Student: The target is an Rrf2 family protein from the Bacteroidota/Chlorobiota group. Its site mixes nonpolar side chains with hydroxyls and charges, so how can a binder cover the greasy parts without stranding polar groups away from water?

The target sequence is: MAYTLSYSKAILVLIFISDKIRRGETDYISTKIMSELLNIPRPTLSVILSNLMRAGILQTKEGANGGVRMAKTEENITLLDILTAIESEKPLFQTDIELNVSGNRPDNAKRVVGEKLKAAEATLKEELRRTTLRDILNSM

The starting minibinder, 74 residues long, is: SKERNQKILKEFADYFLKVLKEEAEDAEGEEEFEKIVYRVLKKLAKKNPEGFIRYFRKFDGDDQKELLEYLMSD

Computed backbone of the complex, before any changes:
Amino acid sequence: MAYTLSYSKAILVLIFISDKIRRGETDYISTKIMSELLNIPRPTLSVILSNLMRAGILQTKEGANGGVRMAKTEENITLLDILTAIESEKPLFQTDIELNVSGNRPDNAKRVVGEKLKAAEATLKEELRRTTLRDILNSM
Amino acid sequence: SKERNQKILKEFADYFLKVLKEEAEDAEGEEEFEKIVYRVLKKLAKKNPEGFIRYFRKFDGDDQKELLEYLMSD
Repeated sequence: MAYTLSYSKAILVLIFISDKIRRGETDYISTKIMSELLNIPRPTLSVILSNLMRAGILQTKEGANGGVRMAKTEENITLLDILTAIESEKPLFQTDIELNVSGNRPDNAKRVVGEKLKAAEATLKEELRRTTLRDILNSM
Repeated sequence: SKERNQKILKEFADYFLKVLKEEAEDAEGEEEFEKIVYRVLKKLAKKNPEGFIRYFRKFDGDDQKELLEYLMSD
């Protein structure tokens, strides 16, 4: 749940910006244009852009016209980089579970479940590290 | 100066995203998250309208008035 629509939208935003600039259509793109074309409410888009800029993936234009562009090349941006920018190290699985029972078996169950979910999350993140924005653009 | 202006904009962005993260911690689904984002931005625009306009001018240039009107239209 925590990684759902904002993460997917952030990837699409970066694809849009990268594709538009690569085609020479503009040097910078405004949030109004992105909001209309990508069907993302401008407040939500502002969150996505703010996170991506804080992570150094996007940069803004100085001057009156404003707008955003890529701050890194597409081959240096992994899907994991985008996830990290959007979620700021929030775990995929919540494992802080309070039980009304205690003892060896309940405590061990919580520990084992936590270990298995952390291992699954690590595997997922490693897979995301292997895919770059360039890989996606090349598959289009 | 550019350095001072960049620091002010960074502080606004950090505060915005911090407040959003705290208010949206338990949000379920896209619709609830978007309502919280709208509420946080509206509150920040009311509290610091000059900082809001200065920050979003970086994204939209002269179009930030339309964004502000959208947020305040309720």

Tutor: We can examine that swap by swap. All structures and binding outcomes here are computed, and none is measured in a laboratory. Each candidate is built from and compared with the parent sequence, meaning the best design so far.

Student: What comes of Phe56Asn and Asp60Asn, both in the binder's third helix?

Tutor: Predicted binding is stronger, and both swaps enter the parent sequence. Binder Phe56 lies against target Ser46, whereas Asn56 has no lasting partner. Binder Asp60 hydrogen-bonds to target Thr31 and the Lys32 backbone and forms a salt bridge with Arg42, but neutral Asn60 only grazes Thr31 and Arg42. Those losses don't explain the gain. It may come from a shift in pose, which brings binder Leu17 onto target Val47 and binder Tyr38 onto target Pro43.

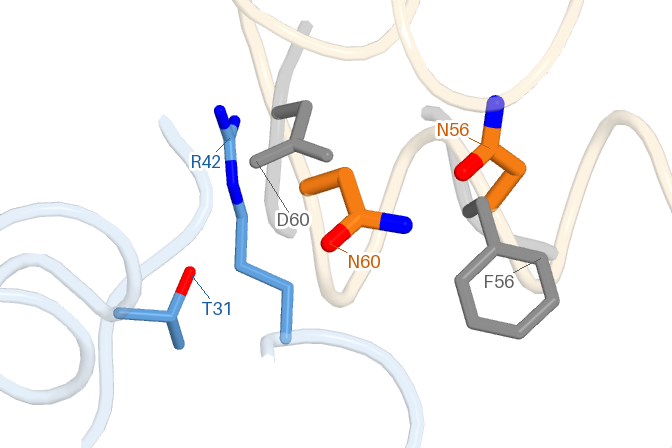
Asp60Asn and Phe56Asn near target Thr31 and Arg42, with the old binder laid onto the new pose, old side chains gray, new ones orange and target residues blue. Only one of the repeated predictions is pictured each time, with dashes for its possible hydrogen bonds; the text goes by what most predictions agree on, which may be fewer bonds.

Student: And Phe16Asn in the first helix, with Glu66Tyr in the fourth?

Tutor: This candidate ranks far worse and has no reliable pose. In the parent sequence, binder Phe16 covers target Val47, while binder Glu66 has no steady contact. Losing nonpolar cover is a plausible cause, though the swaps aren't separated.

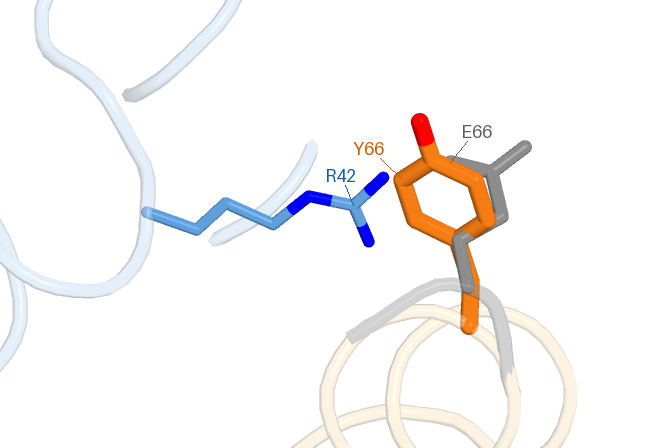
Glu66Tyr near target Arg42, with the variant laid onto the earlier pose.

Student: What about Lys21Ile in the first helix and Phe33Ile in the second?

Tutor: Together they are predicted to weaken binding greatly, and the binder's placement becomes uncertain. Isoleucine cannot reproduce the hydrogen bond from binder Lys21 to target Ser88, and it is smaller than binder Phe33, which brushes target Ser6 and Thr44. Either change could be responsible.

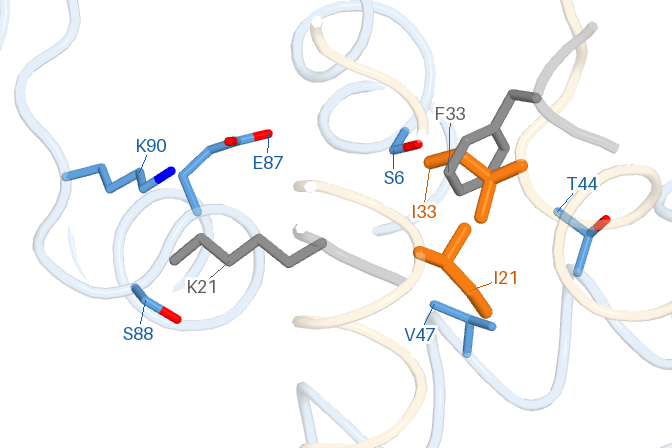
Lys21Ile and Phe33Ile laid onto the earlier pose, near target Ser6, Thr44, Val47 and Ser88.

Student: How does Leu41Ile, in the second helix, fare?

Tutor: It is inferior by the score. Both isomers touch target Pro43 only lightly, but binder Val37 loses its packing against target Val47. Branching closer to the backbone may disturb how this helix sits.

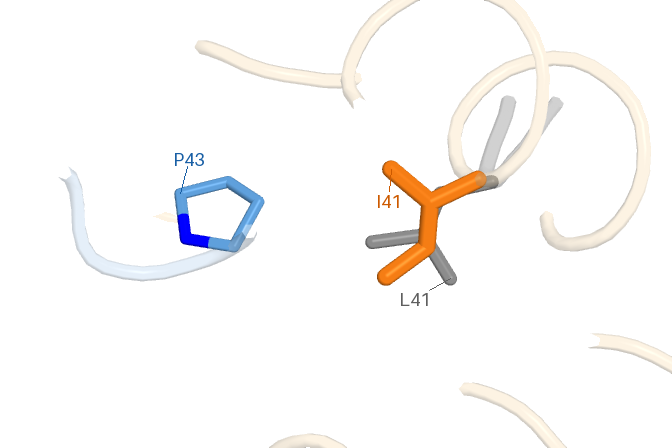
Leu41Ile beside target Pro43.

Student: Suppose Lys21Pro comes with Ala27Ile, in the loop after the first helix?

Tutor: Predicted binding is much weaker, with no dependable pose. Proline cannot supply binder Lys21's hydrogen bond to target Ser88, and it tends to break helices. Binder Ala27 just reaches target Ala2, so added bulk there might also interfere.

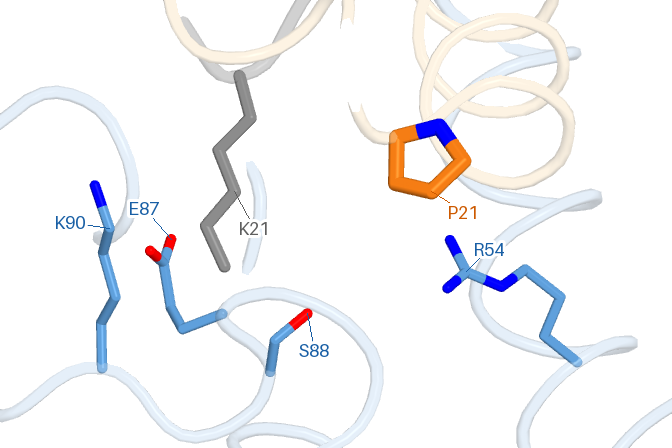
Lys21Pro laid onto the earlier pose, near target Arg54, Glu87, Ser88 and Lys90.

Student: What does Phe59Asn do in the third helix?

Tutor: It is predicted to be very harmful, leaving no convincing bound arrangement. Binder Phe59 rests against target Ser46, Leu49, Ser50 and Met53, and makes a backbone hydrogen bond with target Thr31. A small polar amide probably cannot replace the ring over that leucine and methionine.

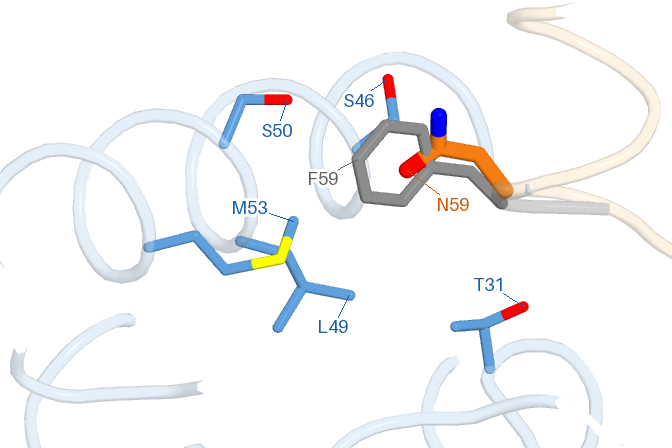
Phe59Asn among target Thr31, Ser46, Leu49, Ser50 and Met53.

Student: And Leu17Phe in the first helix?

Tutor: It ranks far worse, and the binder cannot be placed with confidence. Binder Leu17 fits among target Val47, Ser50, Asn51 and Arg54. Phenylalanine is also nonpolar, so the trouble is likely its size or flat shape.

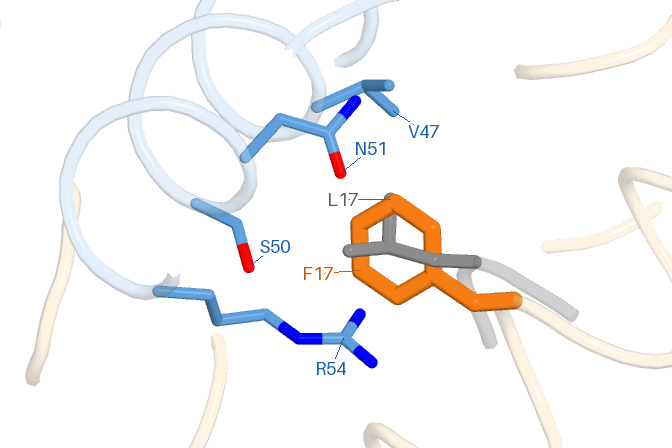
Leu17Phe among target Val47, Ser50, Asn51 and Arg54.

Student: What happens with Phe33Lys alone?

Tutor: Predicted binding is far weaker, and no trustworthy pose emerges. Binder Phe33's faint contacts with target Ser6 and Thr44 hardly explain so large an effect. The ring may support the binder's own fold, or a charge may be poorly tolerated there.

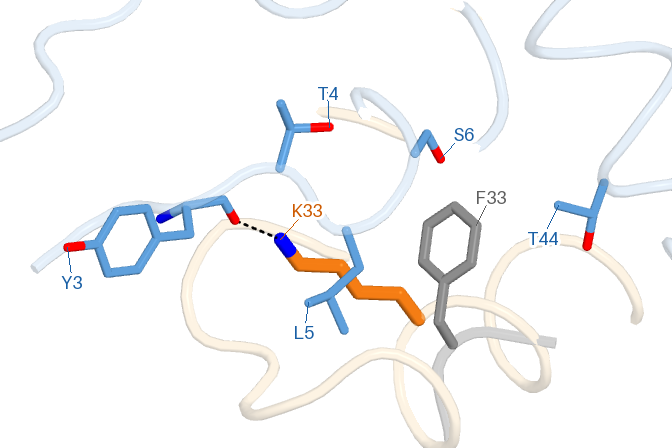
Phe33Lys near target Tyr3, Leu5, Ser6 and Thr44.

Student: How about Val37Met in the second helix with Lys58Phe in the third?

Tutor: The pair is far inferior by the score, with its pose unresolved. Binder Val37 sits against target Pro43 and Val47, while binder Lys58 touches and hydrogen-bonds to target Thr60. Methionine might crowd the first patch, and phenylalanine's side chain cannot make that hydrogen bond, but the blame can't be assigned.

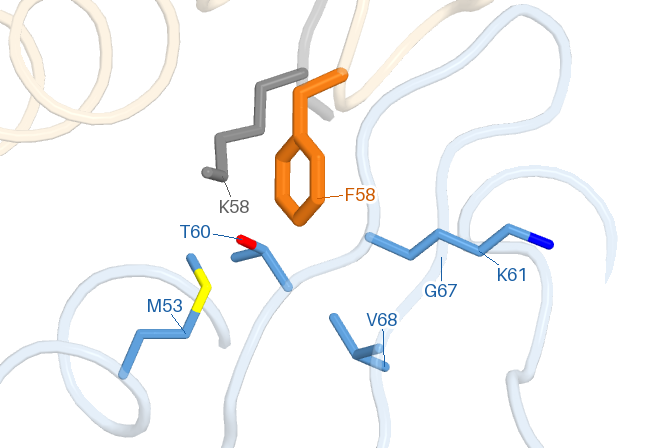
Lys58Phe near target Met53, Thr60, Lys61, Gly67 and Val68.

Student: What follows from Phe33Tyr with Asn60Phe?

Tutor: They are predicted to strengthen binding, and both join the parent sequence. Binder Tyr33 now leans on target Ala2. Where binder Asn60 makes only glancing contact, Phe60 spreads over target Arg42, Pro43 and Ser46 and adds a backbone hydrogen bond with Arg42. A ring suits proline and arginine's hydrocarbon stem, which may outweigh losses such as binder Tyr55's hydrogen bond to target Ser50. Still, neither swap can take sole credit.

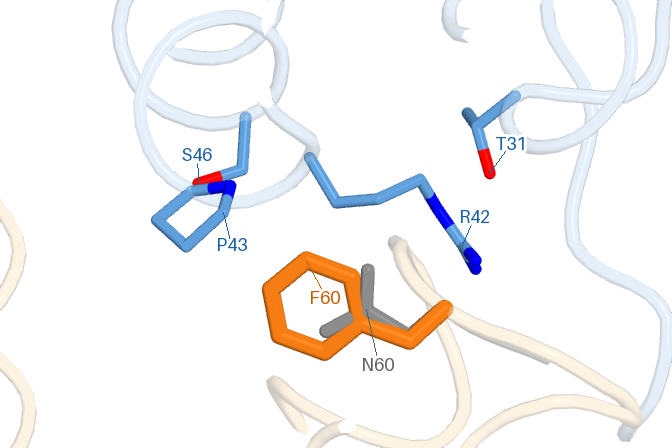
Asn60Phe beside target Thr31, Arg42, Pro43 and Ser46.

Student: And Tyr55Trp, in the third helix?

Tutor: It is predicted to be harmless, ranking about the same, so the parent sequence keeps tyrosine. Both rings touch and hydrogen-bond to target Ser46. Tryptophan also reaches target Ser50, but binder Leu17 loses its packing with target Ser50 and Asn51, so the changes may cancel.

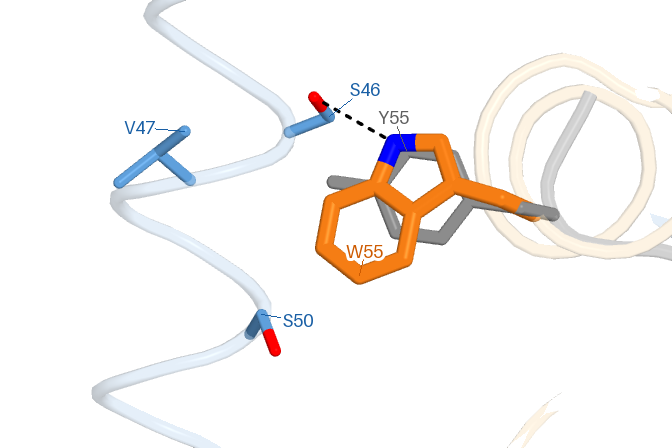
Tyr55Trp beside target Ser46, Val47 and Ser50.

Student: What about Glu25Asp, in the loop after the first helix, with Leu41Gln?

Tutor: This candidate ranks far worse, despite new polar contacts. Binder Asp25 forms a salt bridge with target Lys90, which Glu25 only skims. Binder Gln41 keeps leucine's contact with target Pro43 and adds a hydrogen bond to target Ser46. However, binder Lys21, Lys58 and Phe60 lose hydrogen bonds to target Ser88, Lys61 and Arg42, respectively. Those losses, or the cost of taking glutamine out of water, may dominate.

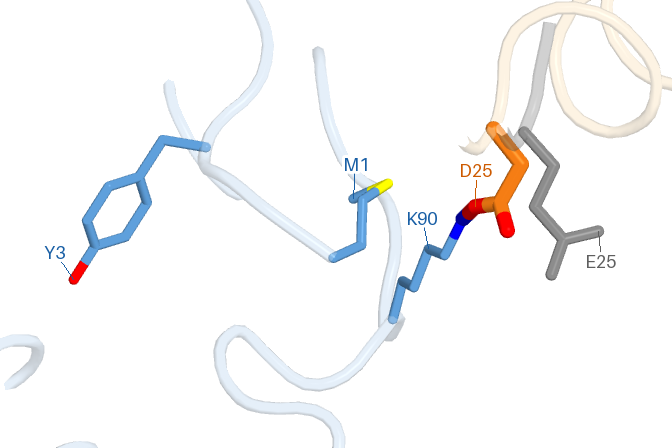
Glu25Asp near target Met1, Tyr3 and Lys90.

Student: How does Lys58Val compare?

Tutor: It is predicted to be helpful and is carried into the parent sequence. Binder Lys58's hydrogen bonds to target Thr60 and the Lys61 backbone go, while valine nestles against target Thr60 and Glu62. Binder Gln6 now hydrogen-bonds to Thr60, and binder Leu9 meets target Met53. The compact side chain may let the first helix settle there, although other contacts lapse, including binder Lys21's bond to target Ser88.

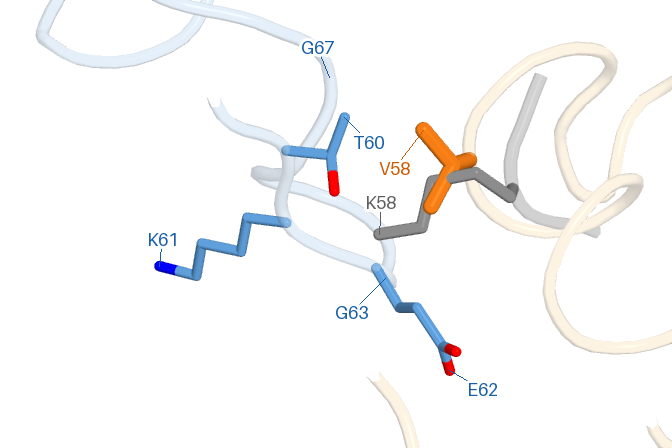
Lys58Val beside target Thr60, Lys61, Glu62, Gly63 and Gly67.

Student: What do the loop swap Glu28Asp and Phe60Trp do together?

Tutor: Predicted binding is weaker. Binder Asp28 lacks Glu28's faint contact with target Met1. Binder Trp60 holds on to target Arg42 and Pro43 but loses Ser46, and binder Tyr55 and Phe59 also lose contacts with that serine. The larger ring may displace its neighbors, though the loop swap could contribute.

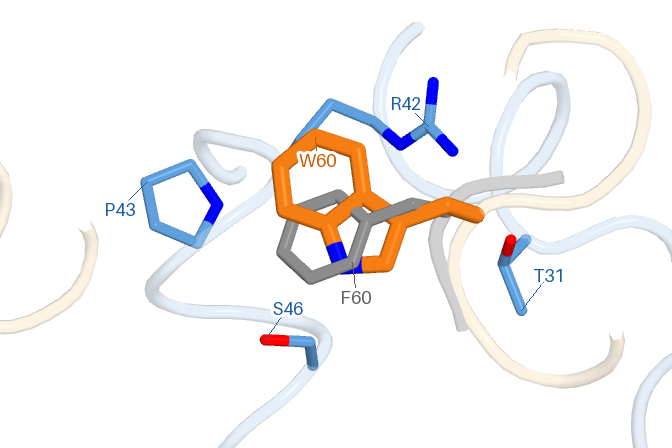
Phe60Trp beside target Thr31, Arg42, Pro43 and Ser46.

Student: And Leu9Tyr with Lys21Glu, both in the first helix?

Tutor: They are predicted to weaken binding sharply. Binder Glu21 gains a salt bridge to target Lys90, where the parent's lysine has no steady partner. But binder Tyr9 trades leucine's packing against target Met53 for a light touch on target Thr60, and binder Gln6 loses its hydrogen bonds to that threonine. Binder Ala27's backbone bond to target Tyr3 also goes. The new bridge apparently cannot compensate.

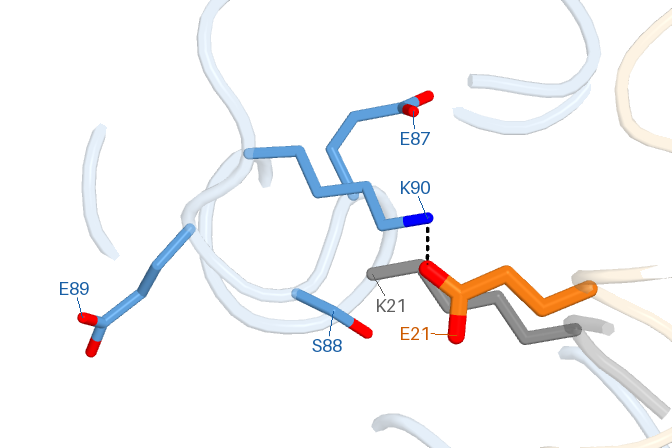
Lys21Glu near target Glu87, Ser88, Glu89 and Lys90.

Student: What of Tyr33Phe and Glu34Ser, in the second helix?

Tutor: Predicted binding is essentially unchanged, and the parent sequence stays. The binder's ring at 33 moves from target Tyr3 and Leu5 to Val47. Binder Ser34 keeps glutamate's contact with target Pro43 but not Pro41. Binder Ala27 and Glu30 let go of target Tyr3, while Glu30 gains a hydrogen bond to target Thr44. It looks like an even trade.

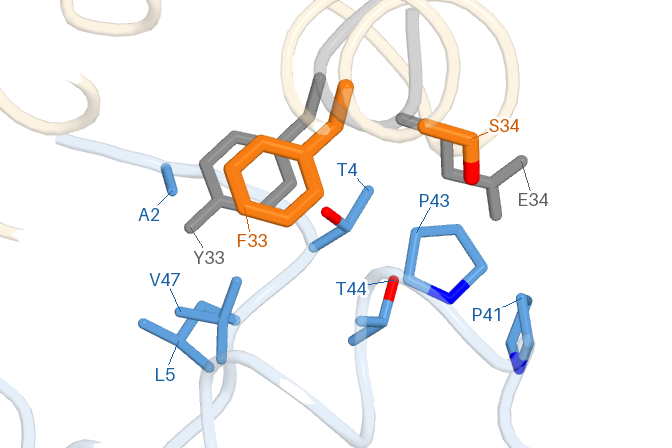
Tyr33Phe and Glu34Ser near target Leu5, Pro41, Pro43, Thr44 and Val47.

Student: How does Tyr55Asn fare?

Tutor: It is far inferior by the score and yields no credible pose. Binder Tyr55 covers target Ser46 and Ser50 and hydrogen-bonds to Ser46's side chain and backbone. Since tryptophan is tolerated, this position probably needs a large ring's reach and surface, beyond hydrogen bonding alone.

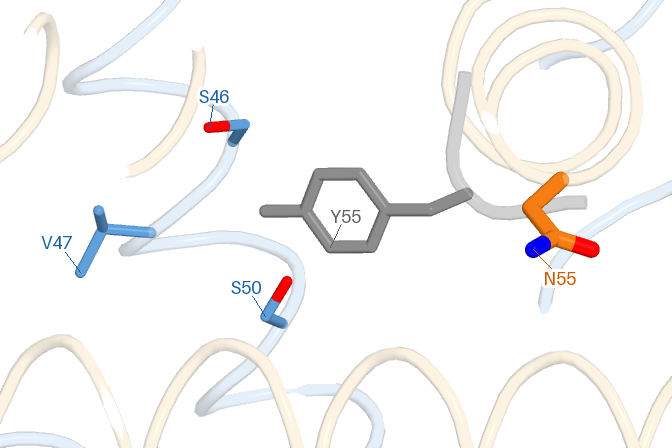
Tyr55Asn beside target Ser46, Val47 and Ser50.

Student: Which design is best overall?

Tutor: The one carrying Phe33Tyr, Phe56Asn, Lys58Val and Asp60Phe, that last by way of asparagine. It ranks far better than the start, and its interface is predicted with confidence.

Its sequence is: SKERNQKILKEFADYFLKVLKEEAEDAEGEEEYEKIVYRVLKKLAKKNPEGFIRYNRVFFGDDQKELLEYLMSD

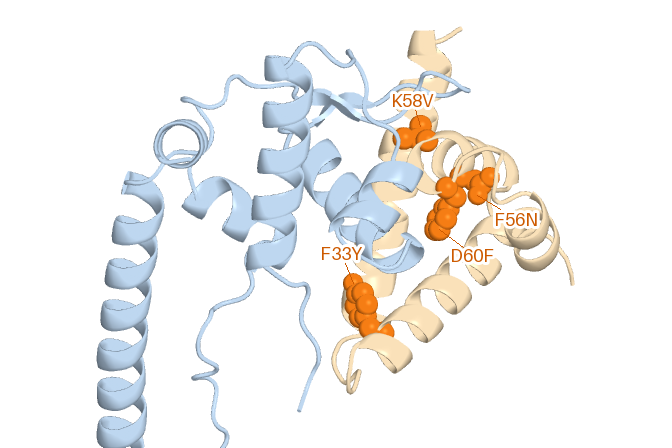
The whole final complex, with the target pale blue, the binder pale orange and side chains that differ from the start as orange spheres.

Student: So what does this target want from a binder?

Tutor: The predictions favor an aromatic cluster on the binder's third helix: Phe59 over target Leu49 and Met53, tyrosine or tryptophan at 55 against target Ser46, and Phe60 over target Arg42 and Pro43, though the evidence at 60 comes from paired swaps. Beside them, a compact valine at binder position 58 suits target Thr60 and Glu62.

Elsewhere on the binder, they favor leucine at 17 and 41 and phenylalanine or tyrosine at 33. Binder Phe16 and Val37 cover target Val47, and binder Leu9 covers target Met53. These seem worth keeping, although none is changed alone.

The predictions argue against a small polar residue at binder position 55 or 59, a bulky ring at 17 and lysine at 33. They also caution against judging a swap by a new salt bridge, since both candidates that gain one to target Lys90 lose other contacts and rank far worse.